The target was a ribosomal protein from Clostridioides difficile: MSGDDSTLLDLKKGKVNLILIAEDASNNTKKLFKDKSTFRNIPYLFFSTKEEIGFAIGKSPRAVVGIKDENFSKKIIELIEI

The starting design was an 85-residue minibinder: DEEEEIEEDAAVIYIPPPKEAKKKGVKGADEIENKITKIIAEALKLIAEVKEEEEESEEEKKKKIKKIKKKAALKMLALARKLLQ

Predicted starting complex, target first:
Amino acid sequence: MSGDDSTLLDLKKGKVNLILIAEDASNNTKKLFKDKSTFRNIPYLFFSTKEEIGFAIGKSPRAVVGIKDENFSKKIIELIEI
Amino acid sequence: DEEEEIEEDAAVIYIPPPKEAKKKGVKGADEIENKITKIIAEALKLIAEVKEEEEESEEEKKKKIKKIKKKAALKMLALARKLLQ
């Protein structure tokens, strides 16, 4: 089971409270995670770039970041919606 | 329909709940929460200042506000990496 299936399994189990998708992610990646998040009624946001997101979390560039922390998720959503 | 090809640089990184961080060190989690509150308060202040600008178009205001929100969100992600350790 490669990374794609593992990621979708975590979404299915409701372990994720917010999905962040880089604006420069491929259209396939954007569609996949947008669709899967919507199906599970999990909020998602398009923002930033793969490079900026990776740098912030101390990792290589990432197209998608899932946030499991409920409070973090709520604060980010509130910030973006203002 | 086949599940879709995901770019190889597409990865999901989960920021764990603070509860896991607290099992080792409670004070670090509280400090991070305080810093998040300050980041949000600072962003709200900057946004309010942009909205009060009379000489800028609504388009320019939206661009500035989007940049403020992005910077604040990235700062929050940087703080969360302490919880990933």

The site combined an exposed strand edge, around the target's V64 to I67, with a neighbouring hydrophobic surface that included F47, F72 and L79. The binder paired its own short strand, residues 12 to 15, with that edge and laid its second and third helices across the surface. Its N-terminal loop reached toward the target's L32 and K50. Binding was never measured; all structures and outcomes here were computed predictions.

## Variant 1: K70L and L74W

With K70L and L74W in the third helix, the design ranked far lower than the start. Binder K70 had rested against the target's F47 and S48 and formed a salt bridge with E52, while binder L74 touched F47 and E52. The model could not place the edited binder reliably. Lost charge pairing or excess bulk may have been responsible.

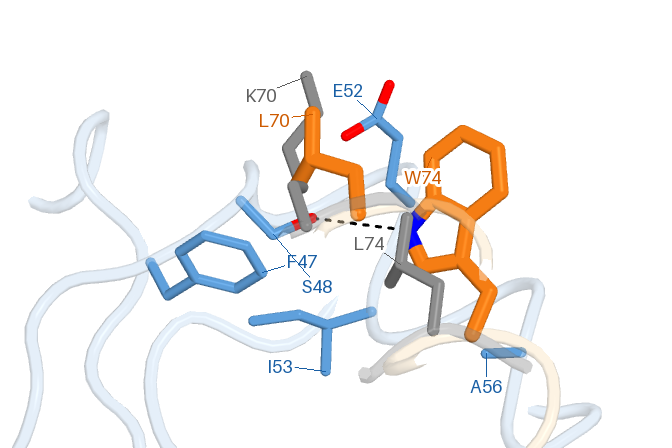
K70L and L74W, with old side chains in gray, new ones in orange, and target F47, S48, E52, I53 and A56 in blue. Each close-up shows one of several predicted models, with close polar atoms joined by dashes; a bond that most other predictions lack is treated as absent in the text.

## Variant 2: P17V

P17V left the ranking about the same. The proline, in the loop after the binder's strand, had only grazed the target's K68 and D69, and valine grazed D69, so little contact was at stake.

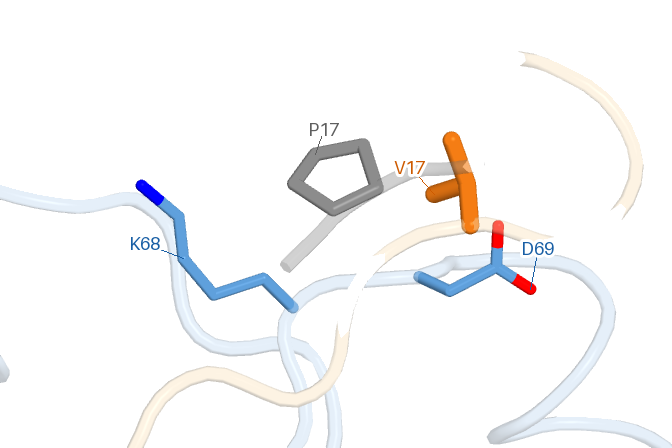
P17V beside target K68 and D69.

## Variant 3: I6A

I6A also performed on a par with the start. Shortening this loop side chain gave up contact with the target's L32 for a faint touch on D4, suggesting that the hydrophobic contact was dispensable.

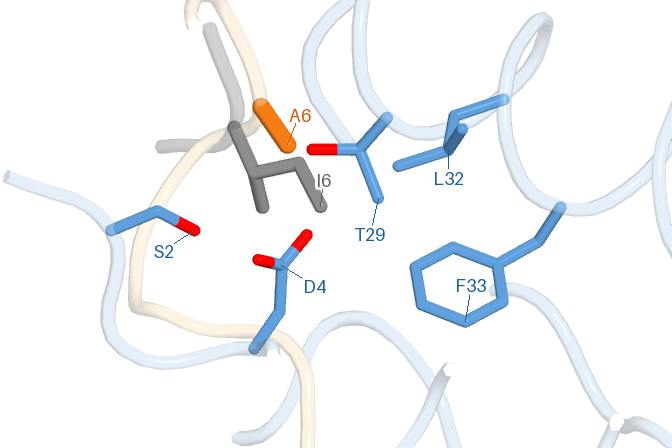
I6A with target D4, T29, L32 and F33.

## Variant 4: I40F

I40F outperformed the start in silico and became the running best. From the second helix, isoleucine had reached only the target's K75. Phenylalanine kept that contact and added E78, L79 and I82. The broad ring probably helped by covering more of this target helix, where even the charged residues offered nonpolar stems.

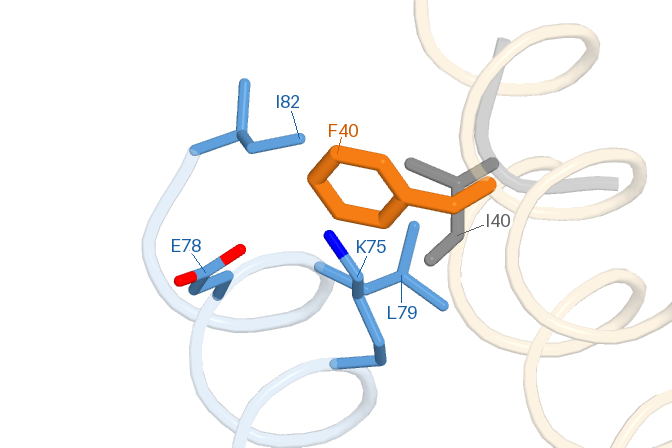
I40F against target K75, E78, L79 and I82.

## Variant 5: I36L and R81K

I36L and R81K together ranked level with the running best and were not kept. Leucine retained contact with the target's F72 but lost K75. Lysine still lay against target I57 and G58, without arginine's hydrogen bonds to the backbone of F55 and A56. Both edits preserved side-chain character, perhaps why they were tolerated.

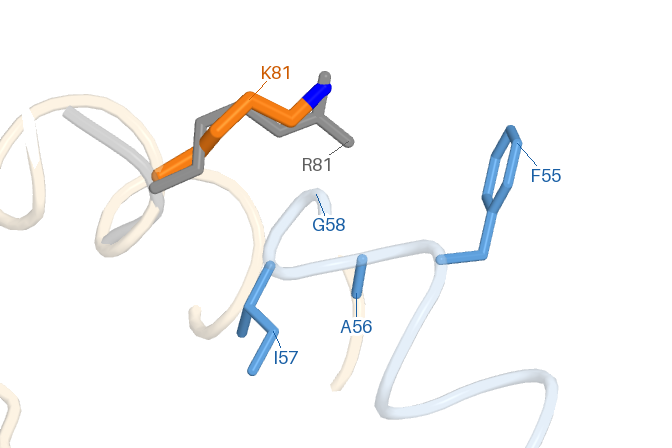
R81K beside target F55, A56, I57 and G58.

## Variant 6: E5L, I15P and E33F

E5L, I15P and E33F made binding less likely, by the model. Binder I15 had nestled against the target's V65, I67 and F72 and made backbone hydrogen bonds with G66 and K68. Proline, which has no backbone NH to donate, lost all of these, making it the likeliest cause. The new leucine met target T29 and L32, while the phenylalanine only brushed D69.

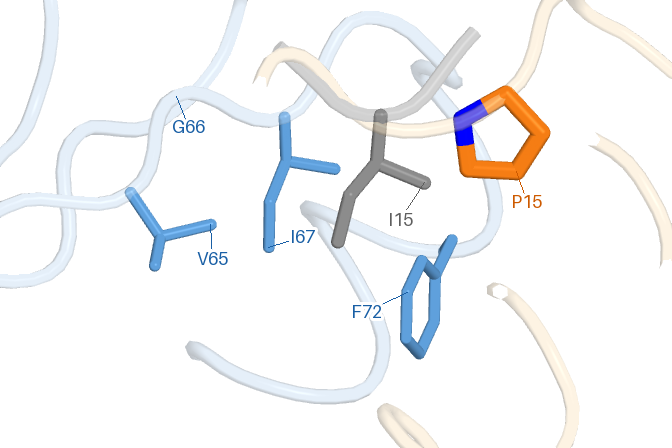
I15P with target V65, G66, I67 and F72.

## Variant 7: F40V, R81L and L83F

The combination of F40V, R81L and L83F ranked lower. Valine lost the ring's contacts along the target helix, leucine kept target I57 but none of arginine's hydrogen bonds, and the new phenylalanine found no lasting partner. The binder also shifted. The result fitted a need for bulk at position 40, without isolating it.

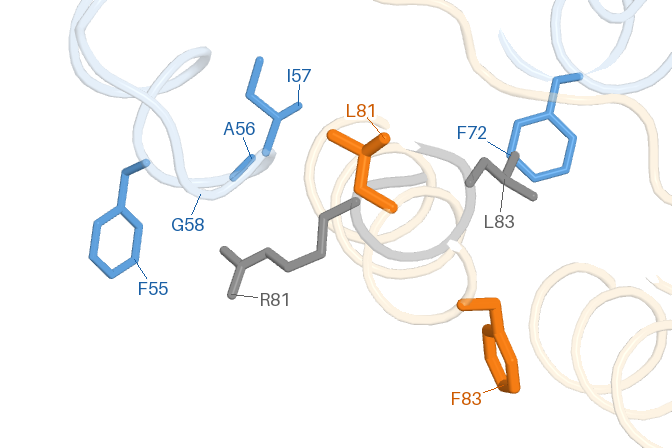
R81L and L83F with target F55 to G58 and F72.

## Variant 8: I6V, Y14F and I36K

I6V, Y14F and I36K underperformed in silico. Without its hydroxyl, binder residue 14 lost a hydrogen bond to the target's D10 backbone and moved from V16 and K68 to I57 and V65, suggesting that the strand had slipped. The lysine stayed on target F72 and bonded to N71, and the valine met N28 and T29. Any of these edits could have contributed.

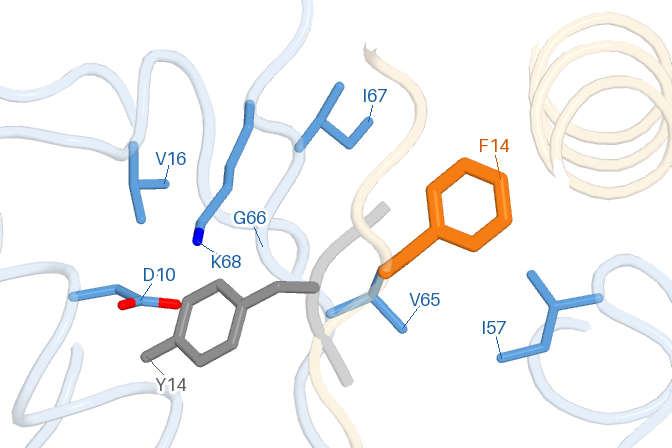
Y14F among target D10, V16, I57 and V65 to K68.

## Variant 9: A73Q

A73Q made no appreciable difference to the ranking. Alanine had touched the target's F47; glutamine also reached I76 and L79 and hydrogen-bonded to the I76 backbone. The position had room, but the added contacts brought no evident benefit, and alanine stayed.

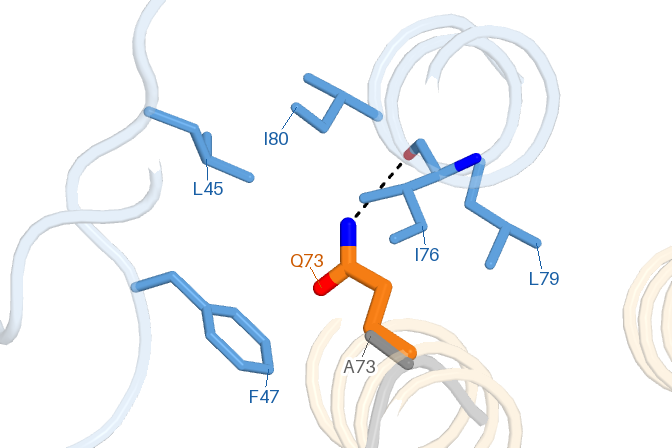
A73Q near target F47, I76 and L79.

## Variant 10: I15Q and P17D

The design carrying I15Q and P17D ranked lower. Glutamine lost the backbone pairing with target G66 and K68 and the snug hydrophobic contacts nearby. Aspartate only skimmed the like-charged target D69, where proline had by now settled against K68 and D69. A loosened strand again seemed a plausible cause, possibly with charge repulsion.

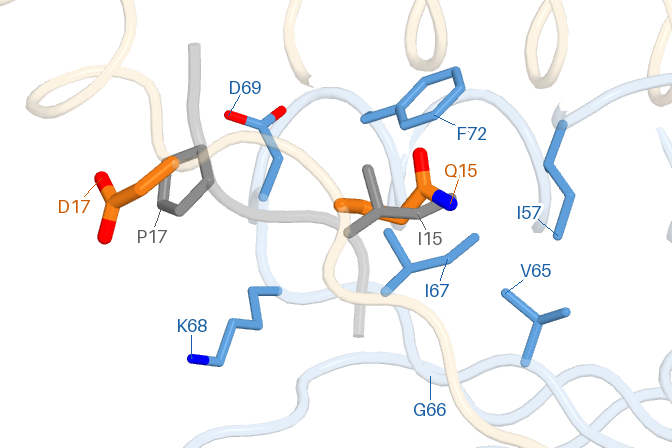
I15Q and P17D with target V65 to D69 and F72.

## Variant 11: A10L

With A10L, the model found binding about as likely as before. Leucine replaced alanine's glancing contacts with a firmer one to the target's F33, but contacts elsewhere came and went, and the edit was not carried forward.

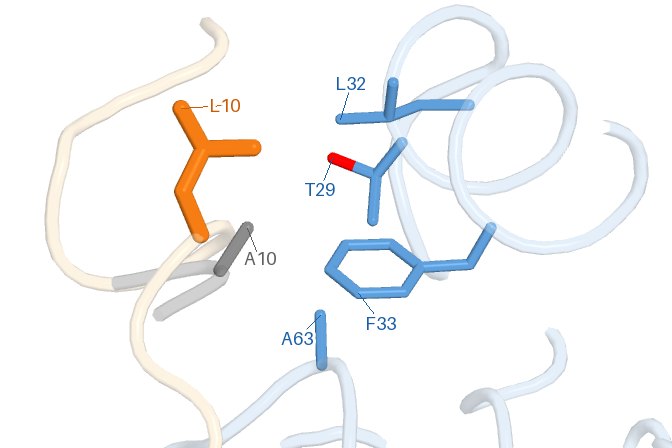
A10L near target T29, L32, F33 and A63.

## Variant 12: E7R

E7R ranked about even with the running best. The charge reversal removed a salt bridge to the target's K50, and arginine found no stable replacement. That loop salt bridge apparently contributed little.

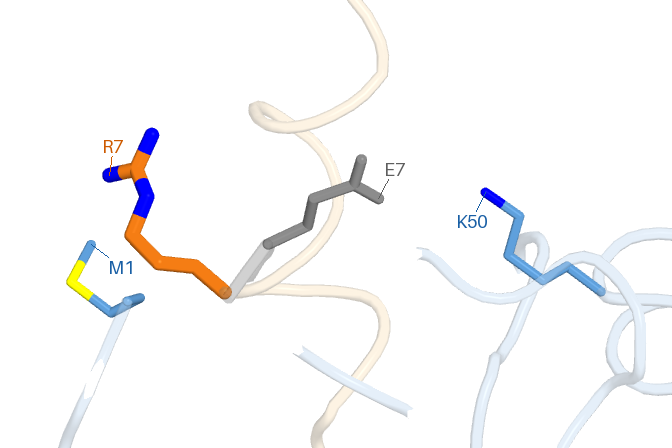
E7R with target M1 and K50.

## Variant 13: A78D

A78D underperformed the running best in silico. Both side chains made only marginal contact with the target's A56, so direct contacts did not explain the drop. Aspartate favors helices much less than alanine and may have unsettled the binder's third helix.

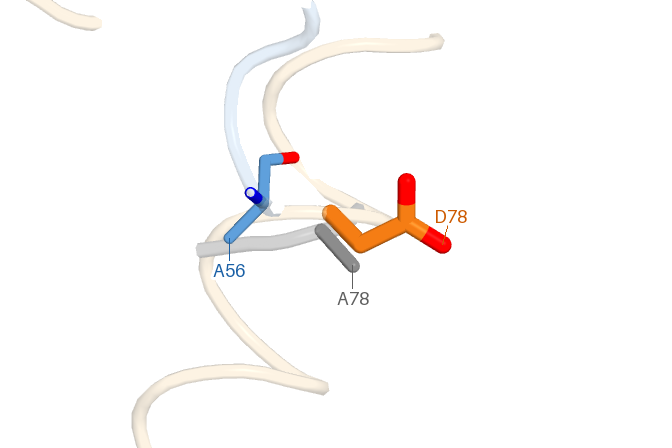
A78D beside target A56.

## Variant 14: E7I, D9N and A10G

E7I, D9N and A10G ranked higher, and all joined I40F in the running best. Binder positions 7 and 9 gave up their salt bridges to the target's K50, and position 9 also lost its backbone bond to A63. Isoleucine instead met target F33, asparagine met P61, and glycine lay lightly against R62. The binder's unchanged E8 gained contact with target A25 and hydrogen bonds to S26. The loop seemed to have found a better arrangement, though no single edit could be credited.

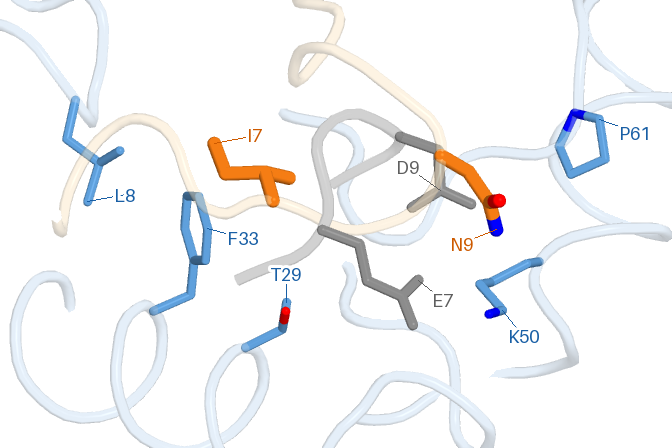
E7I and D9N with target L8, T29, F33, K50 and P61.

## Variant 15: K38S and K51R

K38S and K51R made the design more likely to bind, by the model, and both were carried forward. Neither lysine in the second helix had held a lasting contact, nor did the serine, but arginine hydrogen-bonded to the backbone of the target's last residue, I82. Binder A11 and I13 also gained backbone bonds to target A63 and V64. Arginine's reach was a plausible explanation, but it was never tested alone.

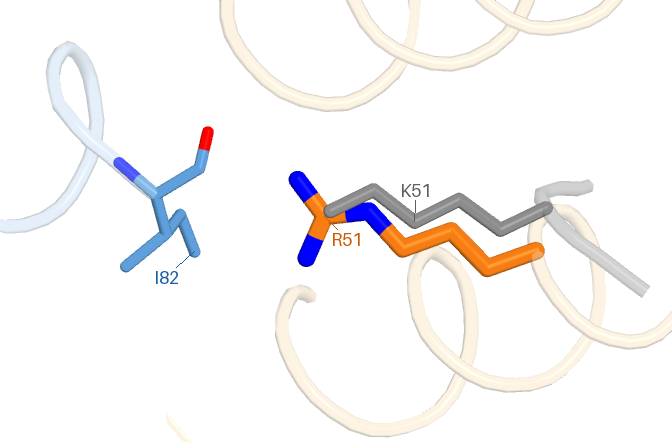
K51R beside target I82.

## Variant 16: Y14W, L74A and R81Q

Y14W, L74A and R81Q ranked far below the new running best. Tryptophan reached the target's I19 and F33 but lost tyrosine's hydrogen bond to the L8 backbone. Alanine no longer reached target F47 and E52, and glutamine kept I57 without bonding to the F55 and A56 backbone. Losses on both the strand and the third helix may have added up.

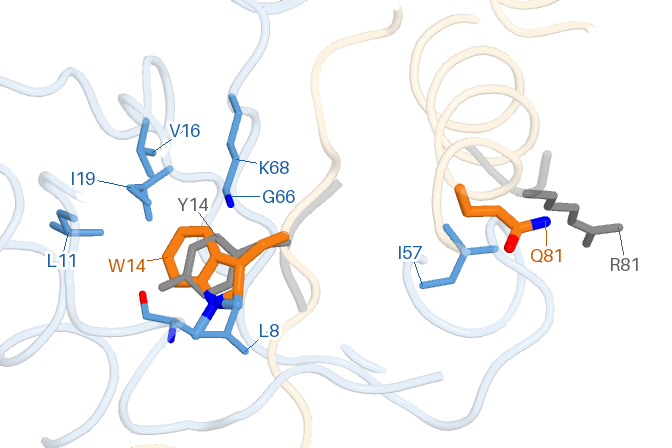
Y14W and R81Q with target L8, V16, I19, I57, G66 and K68.

## Variant 17: I15V, L44K and E56L

I15V, L44K and E56L underperformed by a wide margin in silico. Valine touched the target's F72 but lost V65 and the backbone pairing with G66 and K68, and the binder shifted. Lysine kept leucine's contact with target I82, and binder position 56 stayed out of the interface. Disrupted strand pairing was again a suspect, although the other edits could have affected the binder's fold.

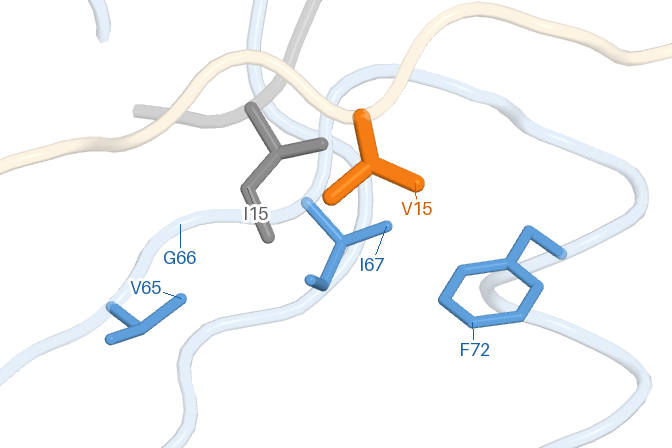
I15V with target V65, G66, I67 and F72.

## Variant 18: D1N and G28N

D1N and G28N left the ranking essentially unchanged and were not kept. Neither loop position had a stable contact with the target before or after, which probably explained the indifference.

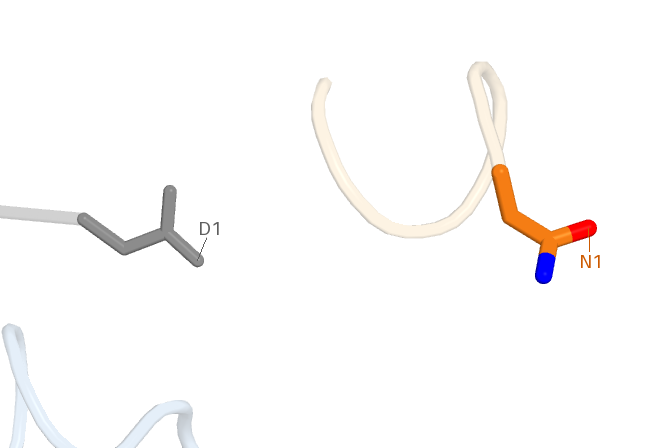
D1N, with the old binder laid onto the new pose and no target residue close enough to draw.

## The final design

Variant 15 was the overall best and ranked far higher than the start, carrying E7I, D9N, A10G, K38S, I40F and K51R: DEEEEIIENGAVIYIPPPKEAKKKGVKGADEIENKITSIFAEALKLIAEVREEEEESEEEKKKKIKKIKKKAALKMLALARKLLQ

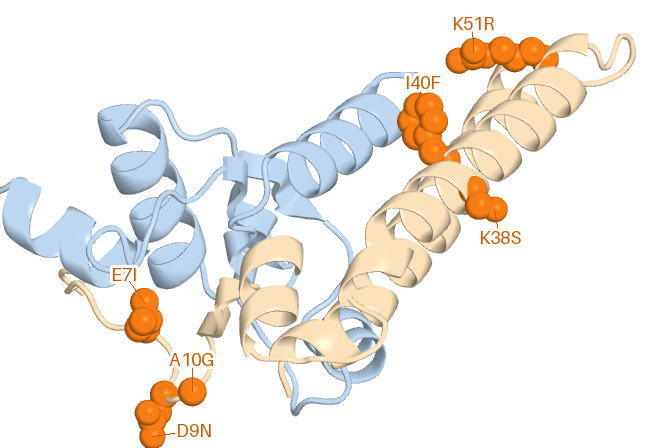
The final complex, with the target in pale blue, the binder in pale orange and side chains that differ from the start as orange spheres.

## What this target wanted

The predictions favored a binder strand paired with the target's backbone from A63 to K68, with tyrosine at binder position 14 and isoleucine at 15. Tyrosine supplied both a ring and a hydrogen-bonding hydroxyl, while isoleucine supplied a hydrophobic side chain suited to a strand. Every variant that replaced either ranked lower, even with similar residues, though always alongside other edits.

On the binder's second helix, the clearest predicted gain came from an aromatic ring at position 40, lying along the target's K75, E78 and L79. Arginine at binder position 51 may have extended that grip. On the third helix, the favored designs kept lysine at 70 and leucine at 74 against target F47 and E52, and a long, positively charged residue at 81 near target I57.

The N-terminal loop was more forgiving, and its salt bridges from positions 7 and 9 could be traded away. The predictions argued against aspartate at binder position 78 and, less directly, against disturbing the strand, shrinking position 40, or making position 74 much larger or smaller.